# Reshaping a nanobody's interface with elongation factor Ts

The target was elongation factor Ts from Candidatus Beckwithbacteria, possibly a single domain of it: MVKPISLKQIKRLREATGVGIMEAKKALAESGGKETKAKELLKQWGIAKLAGREDKATDEGQVFAYVHHDGRLGSLVKLTCETDFVARSAEFRVLGKELALQAAAMEPKNPAALLKQTYVREPDKTVAELISATAVKVKEKITVAEIIRLAV

The binder began as this nanobody: EVQLVESGGGLVQPGGSLRLSCAASGFTDIRKYSIHWVRRAPGKGEELVARLHPFFGITYYADSVKGRFTISADISKNTAYLQMNSLRVEDTAVYYCARIRPSEATFLIRDPGAHWGQGTLVTVSS

Co-folded model of the target and the binder:
């Protein structure tokens, strides 16, 4: 161990990535205290944890709706996951509501296009990255199955 | 034809303020577009400074300007603004504004399909 990792570094990394203290500390230790590299490691570790789930069926989920306050615009997003437990979770509901807003605001043509868009609230991340972050937290595959947007 | 005209740049001392304007002409309603402010400092790449979706009122700010800059729009004038407070020497750059259809706004930095103005120079120095 070359240097102790500071509590400030751990706090900054946790705030940036949403991971637990032990994961943030491990990533900083393995990156020699370099926060940019630690963020990259945490992303790779989250993706690796999900790798064994890529063939999992996502037969559970919810439909999320957004209707703009003037009634002239609305969207539906069918968001699926592996279990009803995750489908009812707060994390899944927050994601679904945000994806419905994203679909209304950013007008994706289909789920593939939605995933490639920049997230309307944080354009430094993609919608795919937003979904992956939730999938890592709930430890299940999450899929955008369908989107619909209507406007008058 | 739609034109975007940036204005309000100039020379200012550190700690000072400027307000940049981005006026759109033609029949375009800025509520249908995402409004971006991007800056380019000498010898540096482009940085997305702020983004506004006027219809939904959703804003984004780069960490380097958060708390100091405010993006806004006046729909009746088809004009977007960037209020820049507590200016620093590192804010010196040419500032560009753009409008981008939401479905085409797939980049953090200048979208090649976006319509951009000519830019306005902001210089912050003693």
């Amino acid at each position: 161990m070359v240097k102790p990792i500071s509590l400030k570094q751990i706090k900054r990394l946790r705030e940036a990535t949403g991971v637990g203290i032990m994961e943030a500390k491990k990533a900083l230790a393995e990156s020699g205290g370099k926060e940019t590299k630690a963020k990259e490691l945490l992303k790779q570790w989250g993706i690796a944890k999900l790798a064994g789930r890529e063939d999992k069926a996502t037969d559970e989920g919810q439909v999320f709706a957004y209707v703009h306050h003037d009634g002239r615009l609305g969207s539906l997003v069918k968001l699926t996951c592996e279990t009803d437990f995750v489908a009812r979770s707060a994390e899944f509901r927050v994601l679904g509501k945000e994806l419905a807003l994203q679909a209304a605001a950013m007008e994706p043509k289909n789920p593939a296009a939605l995933l490639k868009q920049t997230y309307v609230r944080e354009p430094d991340k993609t919608v795919a990255e937003l979904i992956s972050a939730t999938a890592v937290k709930v430890k299940e595959k999450i899929t955008v199955a369908e989107i619909i947007r209507l406007a008058v | 034809e739609v034109q975007l005209v940036e204005s309000g740049g100039g020379l200012v001392q550190p700690g000072g303020s400027l307000r940049l304007s981005c006026a759109a002409s033609g029949f375009t309603d800025i509520r249908k577009y995402s409004i971006h402010w991007v800056r380019r400092a000498p010898g540096k790449g482009e940085e997305l400074v702020a983004r506004l979706h006027p219809f939904f009122g959703i804003t984004y700010y780069a960490d380097s300007v958060k708390g100091r800059f405010t993006i806004s729009a006046d729909i009746s004038k088809n004009t977007a603004y960037l209020q820049m407070n507590s200016l620093r020497v590192e804010d010196t750059a040419v500032y560009y504004c753009a409008r981008i259809r939401p479905s085409e706004a797939t980049f953090l930095i200048r979208d090649p399909g976006a319509h951009w103005g000519q830019g306005t120079l902001v210089t912050v120095s003693s």

The site combined a largely hydrophobic patch, formed by target strand residues Y66 and L73 and helix residues L101, A104, A105 and M106, with more polar loops around H68, E107 and Q117 to T126. Numbering runs sequentially along each chain, not by an antibody scheme.

Each trial altered the best design so far, called the baseline. All structures and effects on binding were computed, so they are plausible estimates rather than measurements.

## Trial 1: F56V + P102M

Binder F56, in CDR2, lay against target Y66, H68, L73, L101, A104 and A105, while P102, in CDR3, touched target M106. The variant's engagement with the target was predicted to fade. No reliable pose emerged. Valine may have been too small for the patch, though P102M could share the blame.

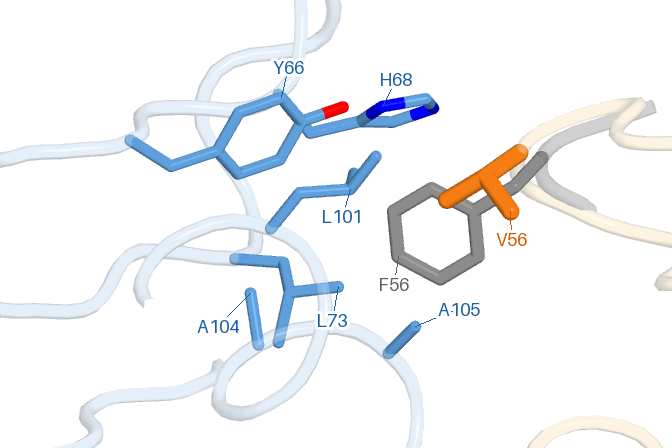
F56V beside target Y66, L73 and L101, with the old side chain gray, the new one orange and target residues blue. Each close-up shows one of several predicted models, with close polar atoms joined by dashes; the description keeps to bonds found in a majority of the models.

## Trial 2: R51Q + F56R

Binder R51, in CDR2, hydrogen-bonded to target T118 and the backbone of Y119 and V120, while F56 covered the hydrophobic patch. One would expect this variant to bind more weakly than the baseline. Its placement was uncertain, but shortening a hydrogen-bond donor and pushing a charge onto a greasy surface were both plausible costs.

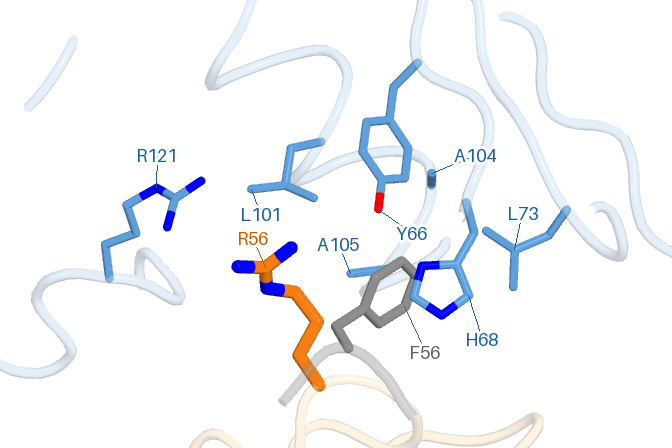
F56R with target Y66, L73, L101 and R121.

## Trial 3: F56L + A105V

Binder F56 spanned the patch, whereas the binder's A105, in CDR3, only grazed target M106 and T118. The variant was predicted to bind about as well as the baseline and was not kept. L56 retained only target Y66, H68 and A105, but V105 met target M106, and binder F107 reached target T118 and K125. Gains and losses may have cancelled.

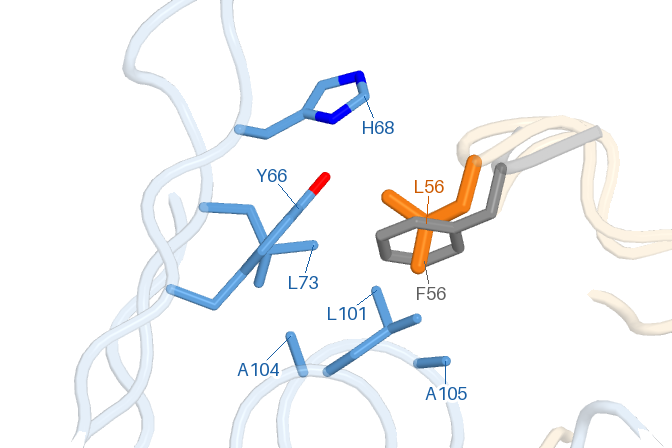
F56L with target Y66, H68 and A105.

## Trial 4: F55H + F107T

Binder F55, in CDR2, rested on target H68 and L73, and F107, in CDR3, hardly reached target T118. According to the prediction, these changes made the binder far better at holding the target, and the variant became the baseline.

H55 packed against target H68, hydrogen-bonded to it through the binder backbone, and also bonded to target D70. T107 settled against target T118, D124 and K125. Smaller, polar side chains may have suited these loops better than phenylalanine, although neither change was tested alone.

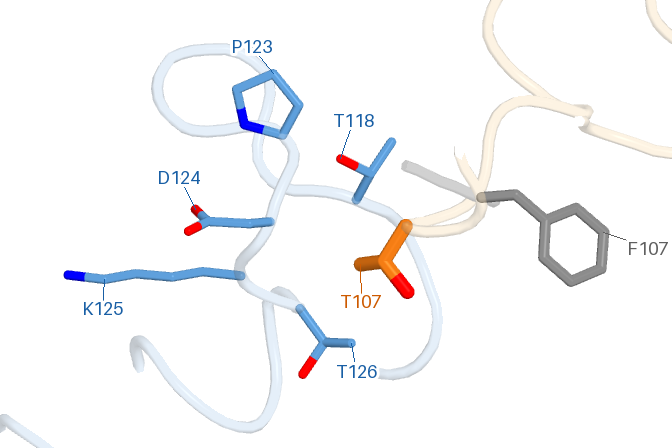
F107T with target T118, D124 and K125.

## Trial 5: H53N + F56L

Binder H53, in CDR2, bonded to the backbone of target A105 and touched that residue and V120. F56 still occupied the patch. Predicted affinity came out higher than the baseline's, and both changes were carried forward.

N53 preserved histidine's contacts, and L56 held the patch except for target L73. Binder H55 traded its packing against target H68 and its bond to D70 for target A105 and a hydrogen bond to E107. The smaller residues may have let CDR2 settle differently.

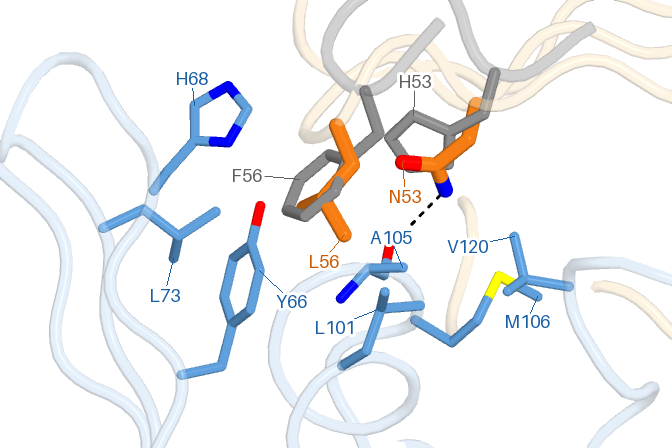
H53N and F56L with target Y66, L73, A105 and V120.

## Trial 6: H55K + L56F

Binder H55 now touched target A105 and bonded to E107, with L56 on the patch beside it. Modelled engagement fell sharply in this variant. K55 formed a salt bridge with target D70 and F56 regained target L73, but binder N53 lost its hold on target A105 and V120. Lysine may have displaced the loop, and an exposed salt bridge often barely repays the cost of shedding water.

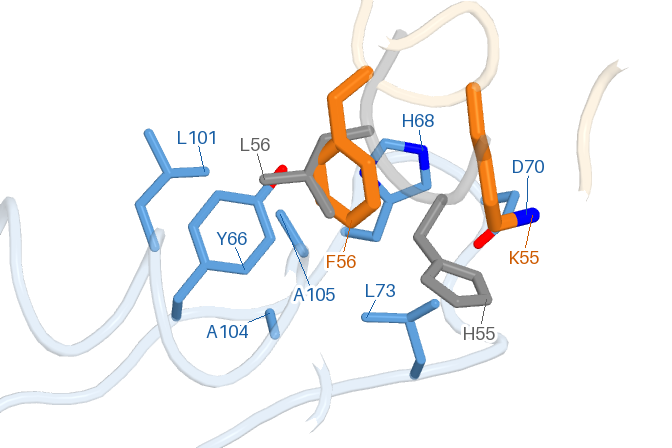
H55K and L56F with target H68, D70 and L73.

## Trial 7: N53T + S103R

Binder N53 bonded to the backbone of target A105. S103, in CDR3, touched target E107 and shared a backbone hydrogen bond with target M106. One would expect much weaker binding than the baseline's. The complex could not be placed with confidence, so crowding by branched threonine or long arginine was only a guess.

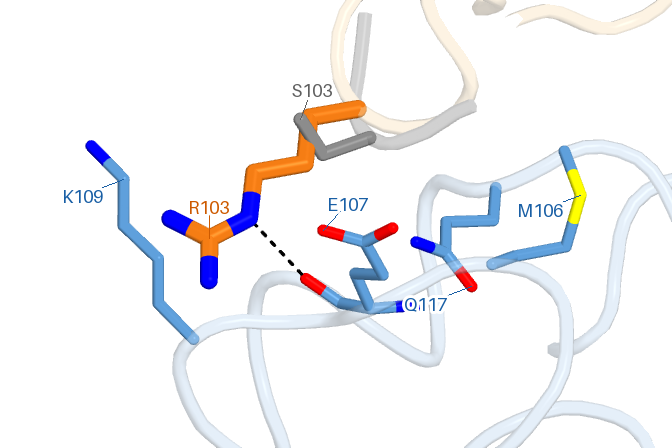
S103R with target M106, E107, K109 and Q117.

## Trial 8: N53H + H55K

Binder N53 sat against target A105 and V120, and H55 bonded to target E107. Relative to the baseline, the variant was predicted to bind far worse. H53 kept the bond to target A105, while K55 paired with target D70 but also approached the positively charged R72. Binder L56 slipped off target L101 and A104. Repulsion and looser packing may have outweighed the salt bridge.

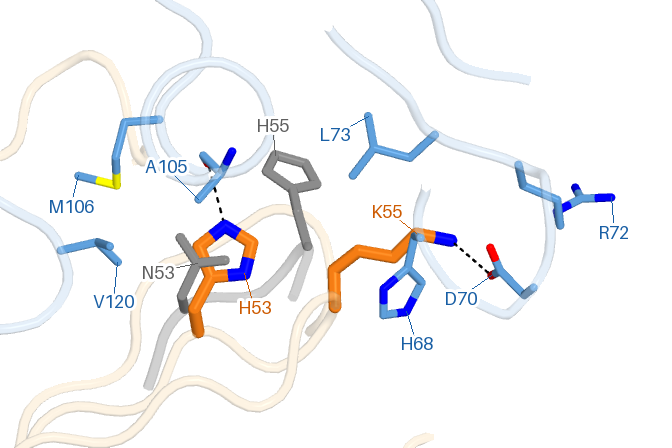
N53H and H55K with target D70, R72 and A105.

## Trial 9: N53Y + S103H

Binder N53 and S103 bonded to the target backbone at A105 and M106, respectively. The prediction made this variant far worse at holding the target. It gave no trustworthy pose to inspect, though rings may have been too bulky where the chains ran so close.

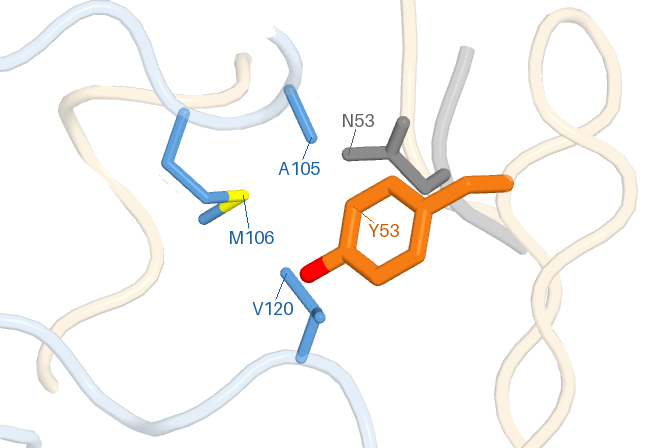
N53Y with target A105, M106 and V120.

## Trial 10: H55L + L56F

Binder H55 contacted target A105 and E107, and L56 covered most of the patch. Modelled affinity was lower than the baseline's. L55 made only a backbone hydrogen bond to target H68, and although F56 added target L73, binder N53 lost its packing. Giving up a polar side chain at position 55 was a plausible cost.

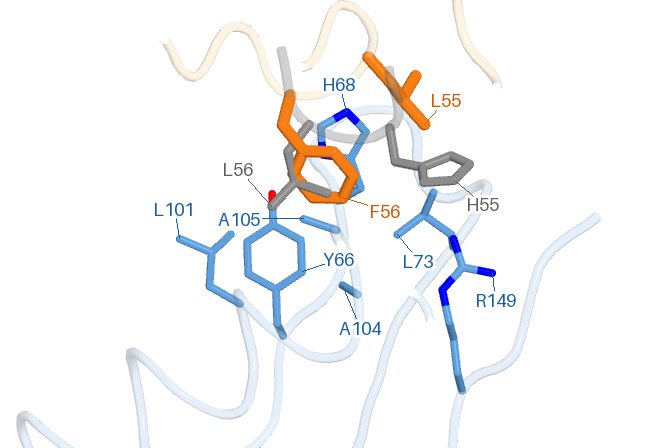
H55L and L56F with target Y66, H68 and L73.

## Trial 11: H55L + T107L

Binder H55 bonded to target E107, and T107 lay along target T118, D124, K125 and T126. With leucine at both positions, predicted engagement dropped steeply. L55 touched target L73, but L107 found no lasting partner. Binder N53 also lost its packing, and L56 left target L101, suggesting that both CDR2 and CDR3 had loosened.

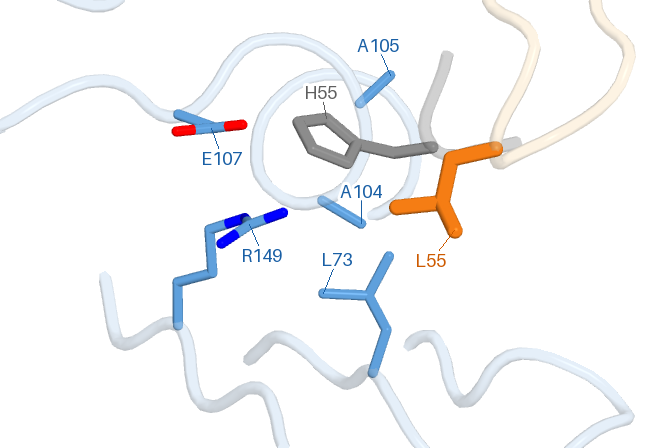
H55L with target L73, A105 and E107.

## Trial 12: S34L + L56F

Binder S34, in CDR1, had no stable contact with the target, and L56 covered the patch short of target L73. One would expect this variant to bind more tightly, and it became the new baseline.

L34 reached target M106, F56 recovered target L73, and binder I58 regained target R121, although binder N53 lost its bond and packing. Added hydrophobic contact probably helped. L56F had also appeared in two variants predicted to be weaker, both lacking H55, so its value could not be separated from that of its partners.

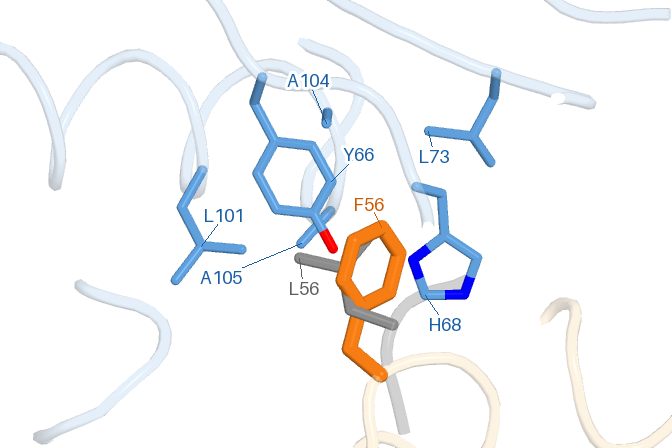
L56F with target Y66, L73 and L101.

## Trial 13: R51Y + S103Q

Binder R51 bonded to target T118, Y119 and V120 and leaned on P123, while S103 touched target E107. This variant was predicted to bind worse than the baseline. Y51 packed against target V120 and P123 but bonded only to V120, and Q103 scarcely met the target. A rigid tyrosine probably could not replace arginine's spread of hydrogen-bond donors.

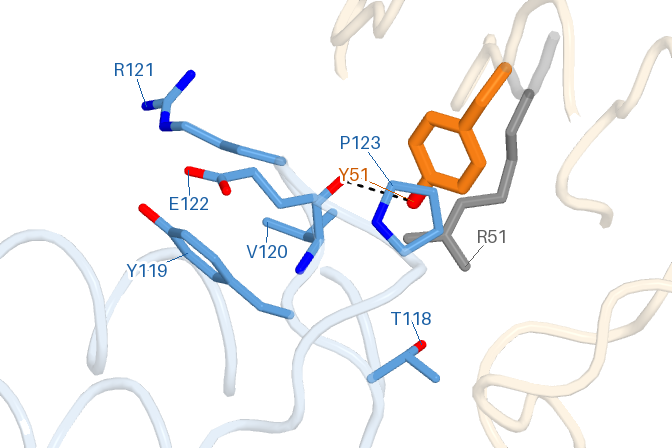
R51Y with target T118, Y119, V120 and P123.

## Trial 14: N53S + F56Y

Binder N53 by now only brushed target A105 and V120, while F56 filled the patch. By the prediction, the changes left the binder much worse at holding on. S53 made no consistent contact. Y56 bonded to the backbone of target A104 but lost L101, and binder T107 lost target K125. Accommodating the hydroxyl may have shifted the ring, though serine could also have contributed.

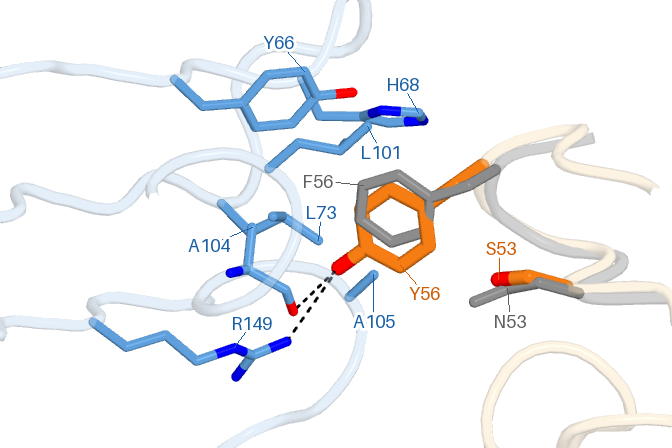
N53S and F56Y with target Y66, L101 and A104.

## Trial 15: F56I + A105V

Binder F56 reached across the patch to target Y66, and the binder's A105 skimmed target M106 and T118. Computed affinity was far below the baseline's. I56 lost target Y66, and while V105 met target M106, binder T107 came away from its target loop. Binder R31 also neared the like-charged target R72. New hydrogen bonds from binder N53 and H55 apparently could not compensate.

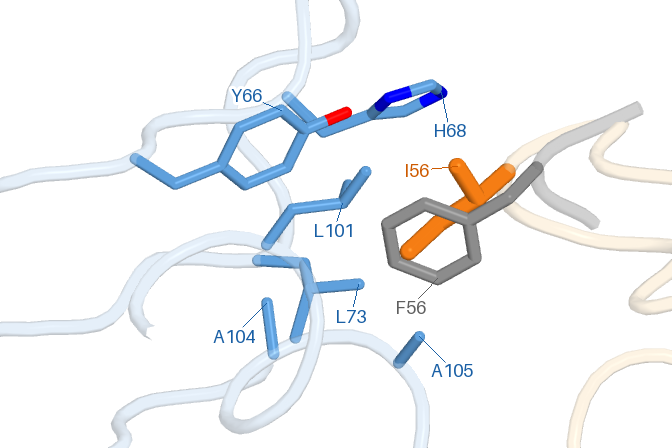
F56I with target Y66, H68 and L73.

## Trial 16: R51Y + H55Y

Binder R51 held the target loop from T118 to V120, and H55 made a backbone hydrogen bond to target H68. The variant's engagement was predicted to weaken. Y55 kept that bond, added packing and bonded to target D70, but Y51 again lacked the bonds to target T118 and Y119. Together with trial 13, this pointed to the missing arginine as the probable cost.

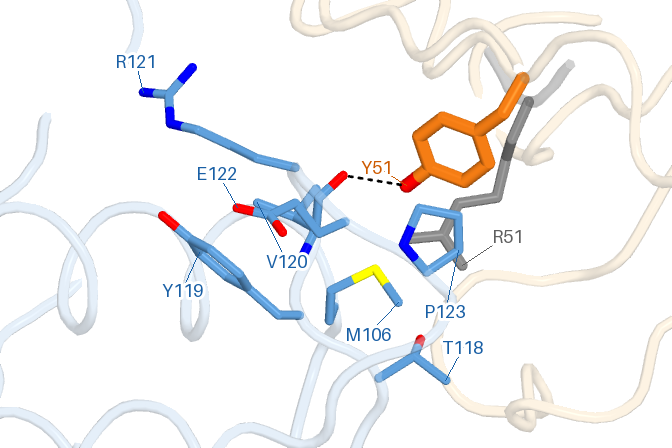
R51Y with the target loop from T118 to P123.

## Trial 17: P102V + T107L

Binder P102 rested on target M106, and T107 on target T118, D124 and K125. One would expect about equally tight binding, and the baseline stayed. V102 touched target M106 and E107, L107 lay against target D124, K125 and T126, and binder K32 gained a salt bridge with target E107. Binder H55 lost its backbone bond. Unlike in trial 11, leucine found a place at 107, so its fit seemed to depend on context.

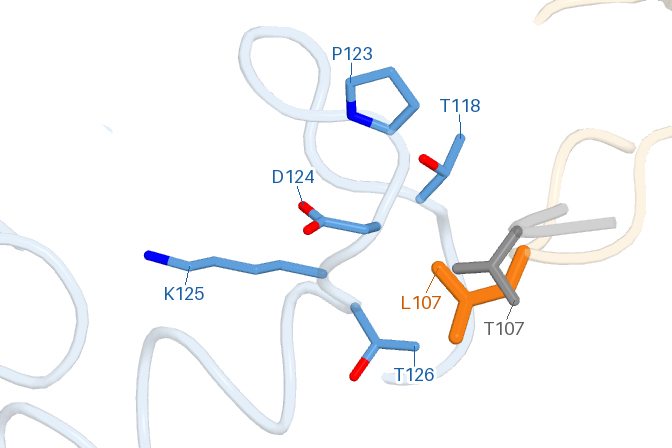
T107L with target D124, K125 and T126.

## Trial 18: A105T + T107A

The binder's A105 made only glancing contact with target M106 and T118, while T107 packed against target T118, D124 and K125. The variant was predicted to bind far worse than the baseline. T105 gained target M106, but A107 merely grazed target T118. Alanine was likely too short to support that edge of the interface.

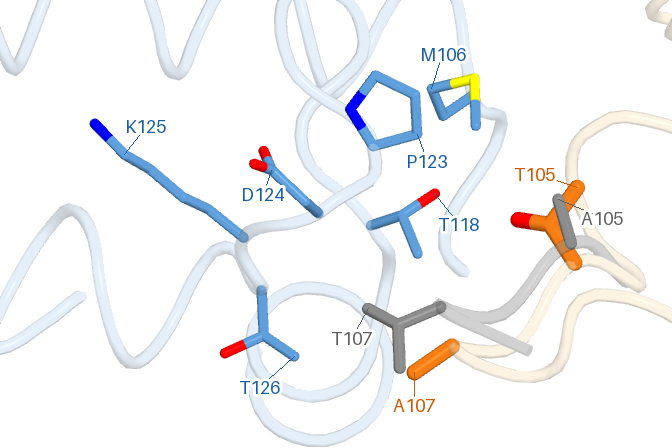
A105T and T107A with target M106, T118, D124 and K125.

## The best design and what this target wants

The best design came from trial 12: EVQLVESGGGLVQPGGSLRLSCAASGFTDIRKYLIHWVRRAPGKGEELVARLNPHFGITYYADSVKGRFTISADISKNTAYLQMNSLRVEDTAVYYCARIRPSEATTLIRDPGAHWGQGTLVTVSS

It carried S34L + H53N + F55H + F107T, with position 56 back at phenylalanine. Its interface was modelled with confidence, and it was predicted to bind far better than the start.

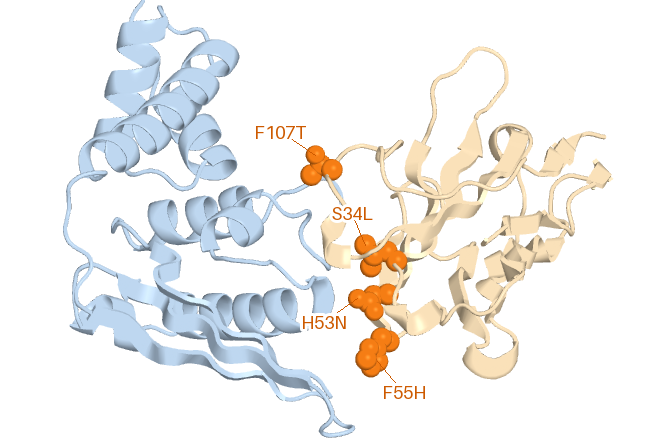
The final complex, with the target pale blue, the binder pale orange and side chains that differ from the start as orange spheres.

The predictions favored a hydrophobic centre with polar flanks. Binder position 56 covered the patch around target Y66, L73 and L101, where phenylalanine or leucine served. Variants with valine, isoleucine, tyrosine or arginine there all fared worse, though always alongside a second change. Arginine at binder 51 supplied hydrogen bonds to target T118 through V120, supported by packing from binder L48, I58 and Y60. Binder L34 and P102 covered target M106.

On the flanks, the predictions preferred histidine at binder 55 and threonine at 107, with leucine at 107 tolerated in one setting. They also favored compact, polar asparagine at 53 and serine at 103. They argued against lysine or leucine at 55, bulky residues at 103, alanine at 107, and gaining a salt bridge or hydrogen bond at the expense of existing packing.